Nanobody against the zinicin-like metallopeptidase from Actinomycetes, mutation by mutation

Target, zinicin-like metallopeptidase (possibly one domain of it): MARSRSQRFDALVLEALEPIEQRWHAELTQLDVAVDEVPEVTTTAAEKVVWDDDVVVDANVPLARLVPAGVDRRGLPTRARIVLYRRPLEARARDGTDMADLLHDVLIEQVATYLGLDPDVIEGQ
Starting nanobody (VHH), numbered sequentially along the chain: QVQLQESGGGLVQAGGSLRLSCAASGRTRRISTMGWYRQAPGKERELVATITSDGSTNYADSVRGRFTIARDNAKNTVYLQMNSLNPEDTAVYYCNAKKELPLSGKTRDYWGQGTQVTVSS

Predicted complex (target, then binder):
């Protein structure tokens, strides 16, 4: 019985995030995690892709982005968000176990950036 | 998390040999370098040998020619063959694995609990 790729991916994200949330839950209450299919691309030429500074990349393809808290187009406050890009992440992983490892490491780096801490501190060993 | 389990330590007479093993388990993706360090009483931990995933090795001068490091990438296991042991090799030997973060390329170090090697005269 097959779930959609999106449903399976979301489950893996939740699994990868759980140990980080358990350790850091008080510090992460104002941080959301979201999934998009592909990153937004800004470019001045077809072969020169310029990514936003807050975009996390692997092999020049963004895997995730930390969007800071701010306001939306209506002036309402927004929470900070880690945005995971499903298609690039799926392209990097060989199988579900490898995907879980990759997601955990990406989330460690993004949470470290959000909190202003070293990734080693976030994981705790 | 990466867990490292050393084995193979013990007591051996000078001139003898030991083979240490260290198996990595857990989130072992992107382990780039594995190696052995040692710490004798009253001294700081020092490098003994390292090996990269593509097989490049590095040895401390004090062990070159006597120790050989090898790696089985399929098992995420590193070995240290220690020959011609002398009392100055007595130490706790620690396994190390370096894992690269996917985005920054920064490395995280993982350490084993250590295994005692004692070389008697």
């Amino acid at each position: 019985m097959a779930r959609s790729r999106s449903q399976r991916f979301d489950a893996l994200v939740l699994e990868a995030l759980e140990p980080i949330e358990q350790r850091w839950h008080a510090e992460l209450t104002q941080l959301d995690v979201a999934v998009d299919e592909v990153p937004e691309v800004t470019t001045t030429a077809a072969e020169k892709v310029v990514w936003d500074d807050d975009v996390v990349v692997d092999a020049n393809v963004p895997l995730a982005r930390l969007v800071p808290a701010g306001v939306d187009r209506r002036g309402l406050p927004t929470r900070a968000r880690i945005v995971l890009y499903r298609r690039p992440l799926e392209a990097r992983a060989r199988d579900g176990t490898d995907m879980a490892d990759l997601l955990h490491d990406v989330l460690i780096e993004q949470v470290a950036t959000y909190l202003g801490l070293d990734p080693d501190v976030i994981e705790g060993q | 998390q990466v867990q490292l389990q050393e084995s193979g330590g013990g007591l051996v007479q000078a001139g003898g040999s030991l083979r240490l093993s260290c198996a990595a388990s857990g989130r072992t993706r992107r382990i780039s370098t594995m190696g052995w360090y040692r710490q004798a009483p009253g001294k700081e931990r020092e490098l003994v040998a390292t090996i990269t995933s593509d097989g490049s090795t590095n040895y401390a001068d004090s062990v070159r020619g006597r120790f050989t490091i090898a790696r089985d990438n399929a098992k995420n296991t590193v070995y240290l063959q220690m020959n011609s042991l002398n009392p100055e090799d007595t130490a706790v030997y620690y396994c190390n694995a370096k894992k690269e973060l996917p985005l920054s390329g920064k490395t995280r170090d993982y350490w084993g609990q250590g295994t005692q090697v004692t070389v008697s005269s």

Every structure and every binding outcome below came out of a computer model, so none of it should be taken as a laboratory result.

1. Grafting T28S onto the starting design was predicted to improve its grip on the target by a large margin, so T28S was carried forward. Position 28 is in CDR1. T28 had only a faint contact with the target's D101, whereas S28 made a hydrogen bond to D101 through its own backbone. Nearby, R27 gained a hydrogen bond to the backbone of the target's A100, and R30 came to rest against D98. Serine is slightly smaller than threonine, which may have let the loop sit closer.

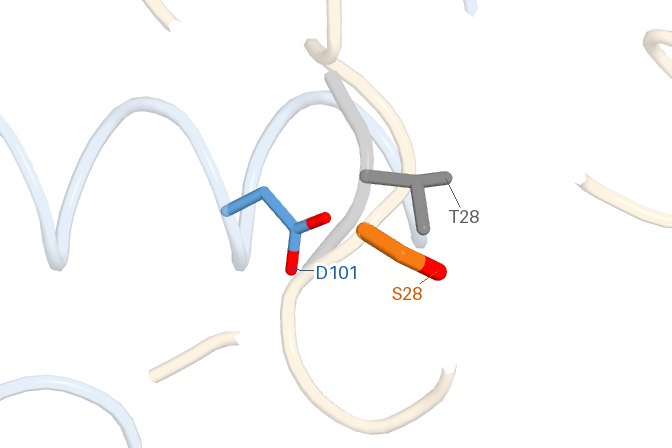
Close-up of T28S, with the old side chain in gray, the new one in orange and the target's D101 in blue. These views use one predicted model apiece and draw its polar contacts as dashes; the discussion ignores those that don't recur across predictions.

2. Variant R29S was computed to be affinity-enhancing by a plain margin, and it became the incumbent. R29, also in CDR1, had a salt bridge to the target's D95 but sat close to R94, a like charge. S29 gave up that salt bridge and made side-chain hydrogen bonds to D98 and D101, while the backbone hydrogen bonds to R94 and D101 stayed. Relief from the repulsion by R94 probably outweighed the lost ion pair.

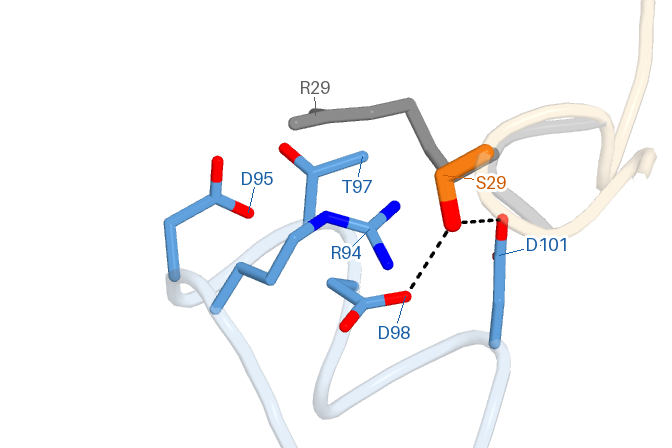
Close-up of R29S with the target's R94, D95, T97, D98 and D101.

3. It was the triple variant R27L/R30W/L103D whose consequences were modelled next: predicted binding worsened greatly, and the incumbent stayed. In the incumbent, R27 paired with the target's D101, R30 paired with D98, and L103 in CDR3 lay among L63, V106, E109 and Q110. The model gave no trustworthy placement for the variant, so its new contacts can't be read. A likely reason is charge: two positive side chains were lost opposite aspartates, and a negative one was placed beside E109. The three mutations can't be separated here.

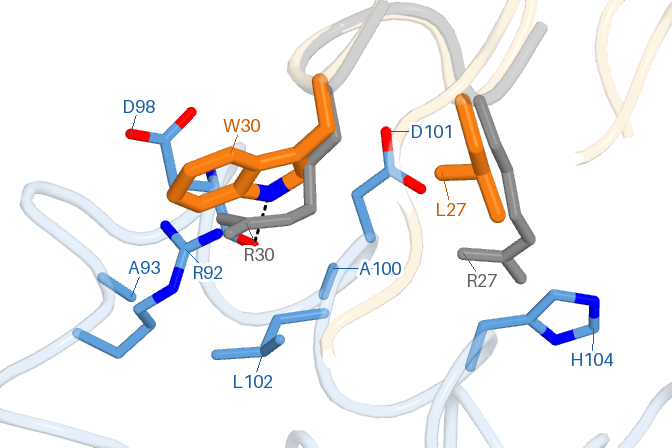
Close-up of R27L and R30W with the target's R92, A93, D98, A100, D101, L102 and H104.

4. Grafting R27Y/S28K/P102V onto the incumbent was predicted to loosen its grip on the target severely, so none of the three was kept. R27 had its salt bridge to the target's D101, S28 its backbone hydrogen bond to the same residue, and P102 in CDR3 rested against L102, D105 and V106. Again the modelled complex was too uncertain to show what replaced them. Losing the R27 charge opposite D101 may have contributed, but the blame can't be divided.

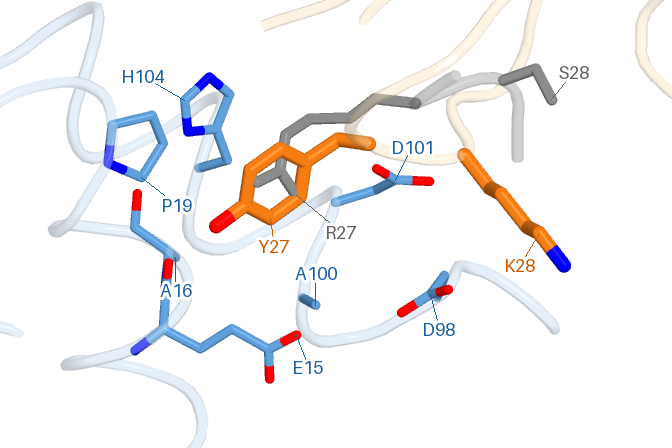
Close-up of R27Y and S28K with the target's E15, A16, P19, D98, A100, D101 and H104.

5. Variant L101R was computed to be strongly affinity-lowering, and the incumbent held its place. L101, in CDR3, lay against the target's E109 and P119. R101 kept both contacts and added salt bridges to D120 and E123, which looks like a gain. But neighboring L103 lost its contact with L63 and its backbone hydrogen bond to E109, and the binder's K106 lost a salt bridge to D118. The new ion pairs apparently did not pay for that disturbance.

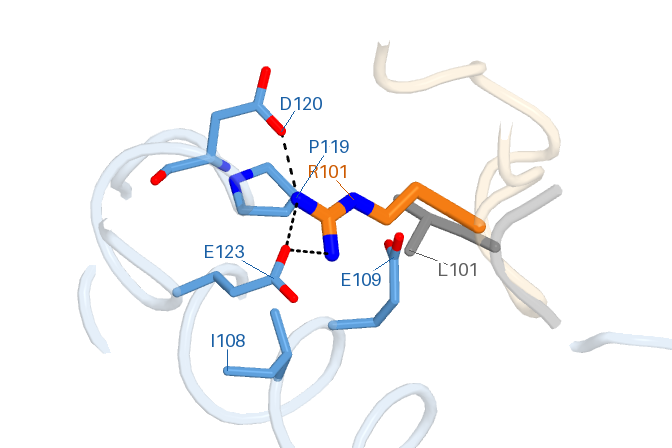
Close-up of L101R with the target's I108, E109, P119, D120 and E123.

6. It was R30I whose consequences for binding were modelled next: predicted binding worsened greatly, and the mutation was dropped. R30 in CDR1 had a salt bridge to the target's D98 and contacts with D101 and L102, despite the like charges of R92 and R94 nearby. I30 kept only a glancing contact with D105, and S28 lost its backbone hydrogen bond to D101. Isoleucine has no charge to offer an aspartate, which probably explains much of the loss.

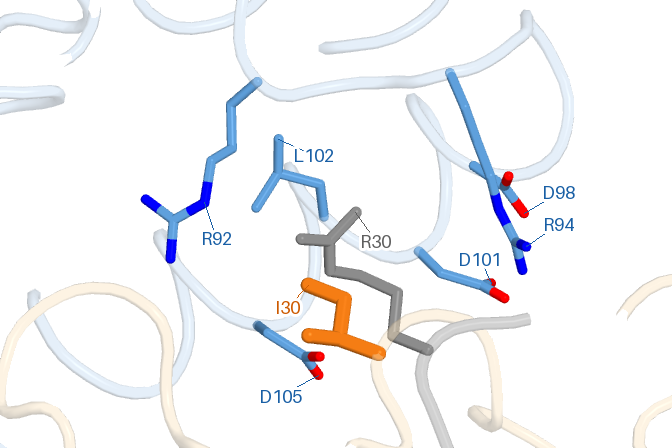
Close-up of R30I with the target's R92, R94, D98, D101, L102 and D105.

7. Grafting L103Y onto the incumbent was predicted to loosen its grip on the target by a wide margin, so L103 stayed. Y103 touched the target's V56 and E109 and made a side-chain hydrogen bond to the backbone of D105. It lost L63, V106 and Q110, along with the backbone hydrogen bond to E109. L101 also came away from E109 and P119. Tyrosine is bulkier than leucine, and it may simply have been too large for this site.

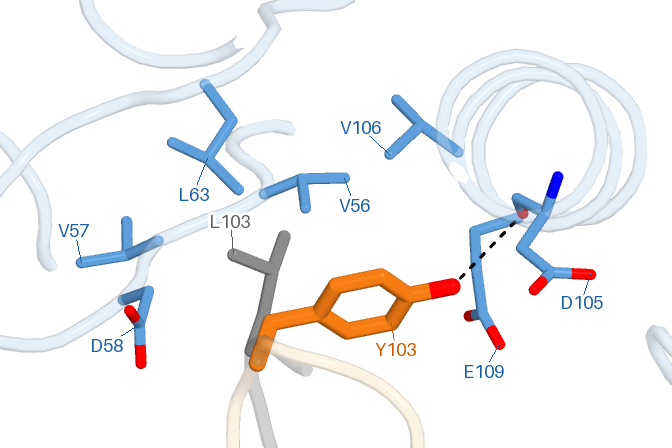
Close-up of L103Y, the old binder laid onto the new pose, with the target's V56, V57, D58, L63, D105, V106 and E109.

8. Variant L103F was computed to be strongly affinity-lowering, and it was not carried forward. F103 touched the target's V56, D105, V106 and E109, but the backbone hydrogen bond to E109 was gone, and L101 again left E109 and P119. R108 gained a salt bridge to E109, without rescuing the prediction. Phenylalanine has no polar group, so bulk is the likelier problem at this position.

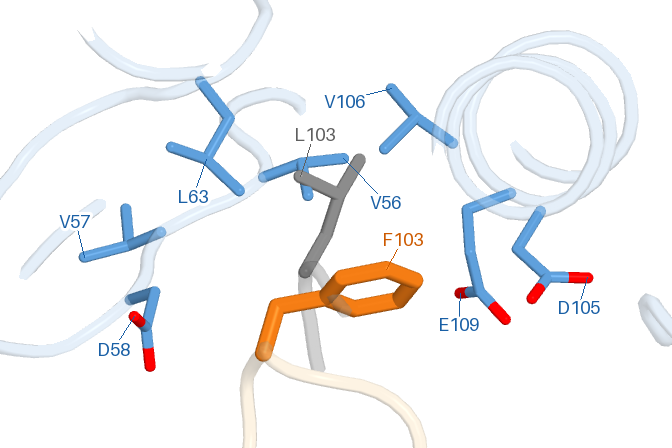
Close-up of L103F with the target's V56, V57, D58, L63, D105, V106 and E109.

9. It was L103V whose consequences were modelled next: predicted binding worsened greatly, and the incumbent was unchanged. V103 kept contact only with the target's E109 and lost the backbone hydrogen bond there. L101 once more lost E109 and P119. Valine is as greasy as this site seems to like, but it is shorter than leucine and probably reached too little of the surface.

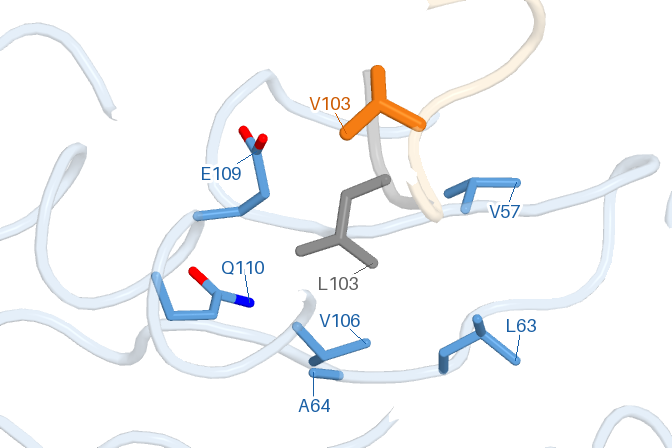
Close-up of L103V with the target's V57, L63, A64, V106, E109 and Q110.

10. Grafting S104F onto the incumbent was predicted to loosen its grip on the target severely, so S104 stayed. This CDR3 serine held the target's E109 twice, with a backbone hydrogen bond and a side-chain one. The model could not settle on a reliable arrangement for F104. Phenylalanine is much larger and its side chain cannot hydrogen-bond, so a poor fit beside E109 is a reasonable guess.

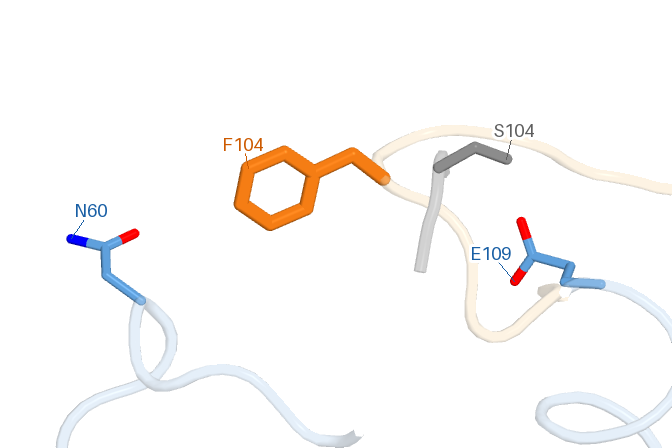
Close-up of S104F, the variant laid onto the earlier design's pose, with the target's N60 and E109.

11. Variant R30Q was computed to be affinity-lowering by a plain margin, and R30 was retained. Q30 made a hydrogen bond to the target's D98 in place of the salt bridge, and the contacts with D101 and L102 disappeared. Neutral glutamine also removed the like-charge strain near R92 and R94, but that relief evidently did not make up for the lost positive charge opposite D98.

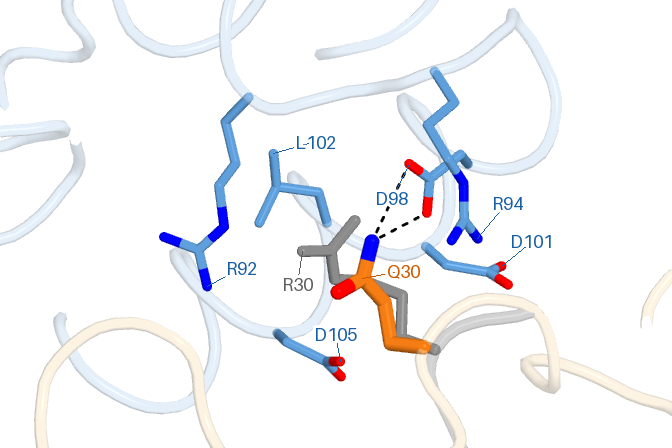
Close-up of R30Q with the target's R92, R94, D98, D101, L102 and D105.

12. It was T33V/L101R/L103M whose consequences were modelled next: predicted binding improved by a plain margin, and all three mutations were carried forward. Position 33, in CDR1, had no steady target contact before or after. R101 again touched E109 and P119 and formed salt bridges to D120 and E123. M103 reached V56, A64, V106, E109 and Q110 and kept the backbone hydrogen bond to E109, which L101R alone had lost. Flexible methionine may have accommodated R101 better than leucine did, though the credit belongs to the set.

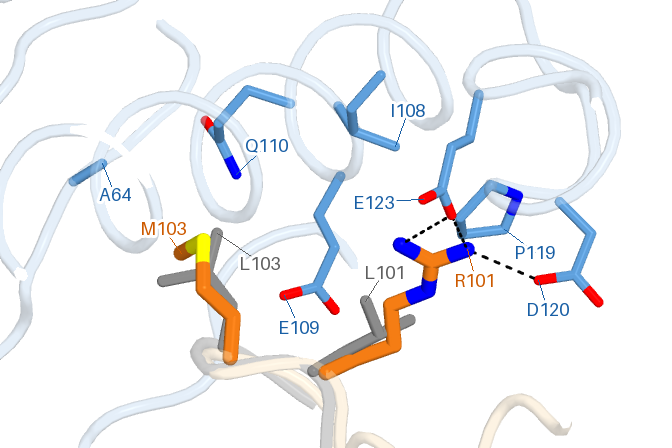
Close-up of L101R and L103M with the target's A64, I108, E109, Q110, P119, D120 and E123.

13. Grafting S28T/S29R/M103G onto the incumbent was predicted to loosen its grip on the target severely, so it was rejected. The whole binding pose shifted. T28 lost the backbone hydrogen bond to D101. R29 took up a salt bridge with D98 while R30 lost its own, and G103 only grazed V56 and V57. Glycine has no side chain to fill the site, a likely part of the loss, but the three effects were not isolated.

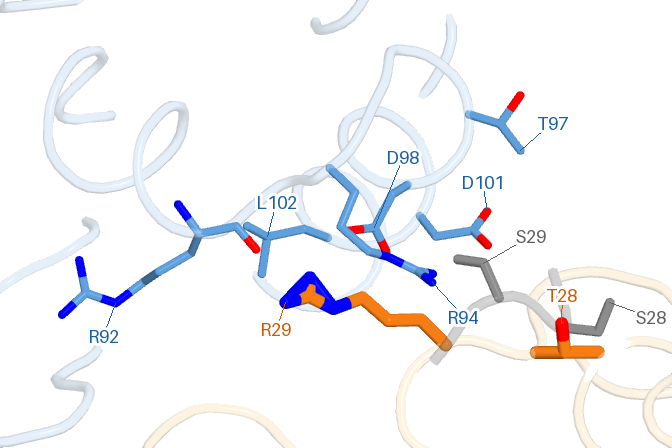
Close-up of S28T and S29R with the target's R92, R94, T97, D98, D101 and L102.

14. Variant R101L was computed to be affinity-lowering by a plain margin, and R101 stayed. L101 still lay against the target's E109 and P119, but the salt bridges to D120 and E123 were gone, as was R108's side-chain hydrogen bond to the backbone of G124. This isolates position 101 with V33 and M103 in place: here arginine was favored, the reverse of its showing beside L103 and T33. The lost charge pairing is the probable reason.

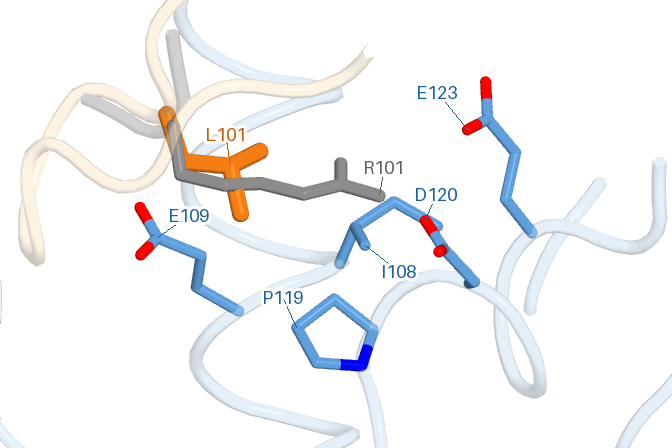
Close-up of R101L with the target's I108, E109, P119, D120 and E123.

15. It was R101W/M103H/R108H whose consequences were modelled next: predicted binding worsened greatly, and the incumbent stood. W101 touched D105, I108, E109 and P119. H103 kept the backbone hydrogen bond to E109 and added a side-chain one to the backbone of V55, but lost A64, V106 and Q110. H108 had only weak contact with D120 and E123, where R108 had a salt bridge to E123. Losing two arginines near those acids probably hurt, though the shares are unknown.

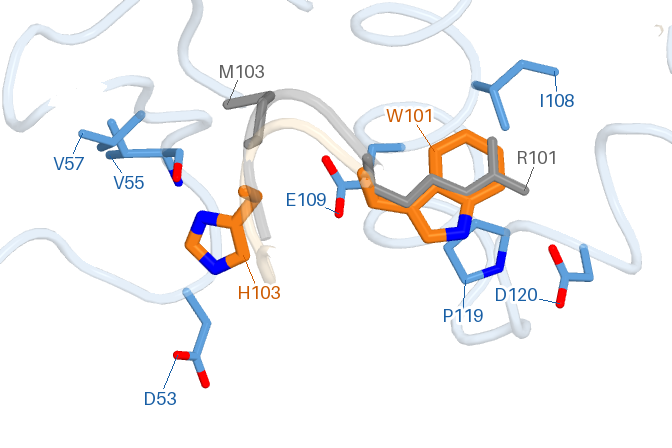
Close-up of R101W and M103H with the target's D53, V55, V57, I108, E109, P119 and D120.

16. Grafting S104N onto the incumbent was predicted to loosen its grip on the target by a wide margin, so S104 survived again. N104 had no lasting contact with the target, and both hydrogen bonds to E109 were lost. M103 also moved off A64, and P102 exchanged L102 for E109. Asparagine is polar too, so polarity alone was not enough; its larger size may have been the trouble.

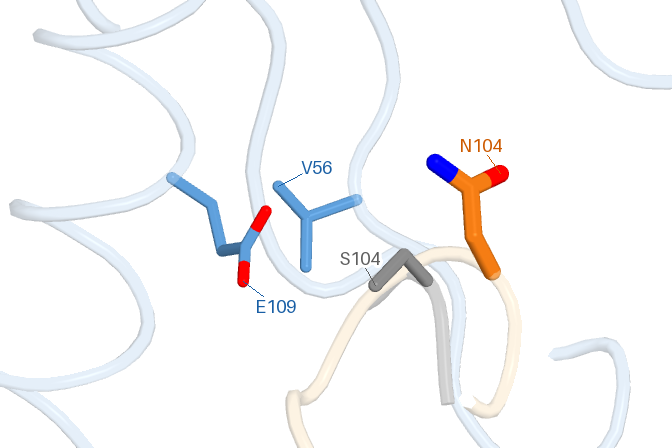
Close-up of S104N with the target's V56 and E109.

17. Variant R27Y/S29Y/M103Y was computed to be strongly affinity-lowering, and it was not adopted. Y27 found plenty to touch, including A16, P19 and H104, and its side chain hydrogen-bonded to the backbone of E15, but the salt bridge to D101 was gone. Y29 lost the side-chain hydrogen bonds to D98 and D101. Y103 moved to V56, V57, D58 and L63, and S104 lost its backbone hydrogen bond to E109. More aromatic surface apparently did not replace the lost polar contacts, but no single tyrosine can be blamed.

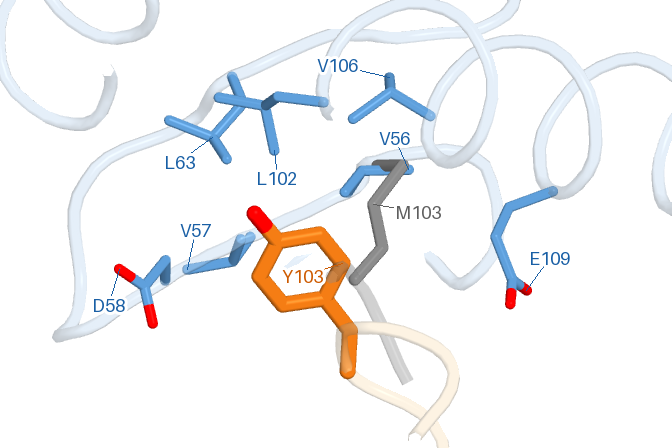
Close-up of M103Y with the target's V56, V57, D58, L63, L102, V106 and E109.

The best design overall was therefore the incumbent from variant 12, carrying T28S, R29S, T33V, L101R and L103M, and predicted to bind far better than the start.

Final nanobody: QVQLQESGGGLVQAGGSLRLSCAASGRSSRISVMGWYRQAPGKERELVATITSDGSTNYADSVRGRFTIARDNAKNTVYLQMNSLNPEDTAVYYCNAKKERPMSGKTRDYWGQGTQVTVSS

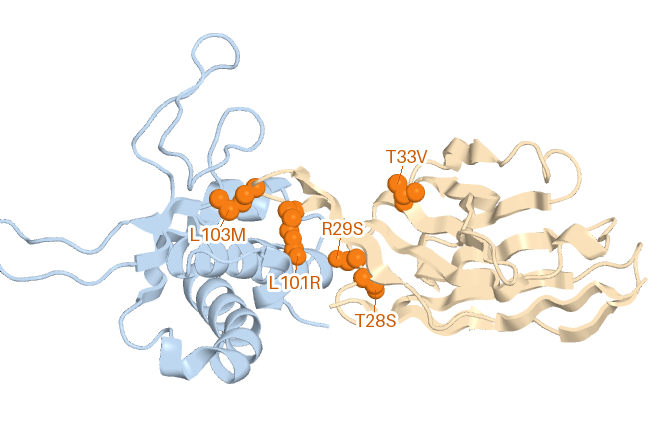
The whole final complex, target pale blue and binder pale orange, with side chains that differ from the start as orange spheres.

What this target wants from a binder, as far as the predictions go, is positive charge placed opposite its acids, with small or flexible residues between. In CDR1, position 30 favored arginine facing D98; neutral glutamine and isoleucine both lost. R27 pairs with D101, and every variant replacing it fared badly, though always alongside other mutations. Serine was favored at 28 and 29, where threonine and arginine had been.

In CDR3, position 103 favored a flexible, greasy side chain of medium length: leucine at first, then methionine as part of a set. Tyrosine, phenylalanine and valine each failed alone in place of leucine. S104 should be left alone, since both replacements cost dearly. Arginine at 101 depended on its surroundings: unfavorable beside L103 and T33, favorable beside M103 and V33. R108, facing E123, looks worth keeping, but it was only changed in company. K99, which pairs with D105, and Y110, which hydrogen-bonds to E123, were never tested.

The things to avoid are trading the CDR1 arginines for neutral residues, putting bulk at 103 or 104, and judging a new salt bridge without checking what its neighbors lose.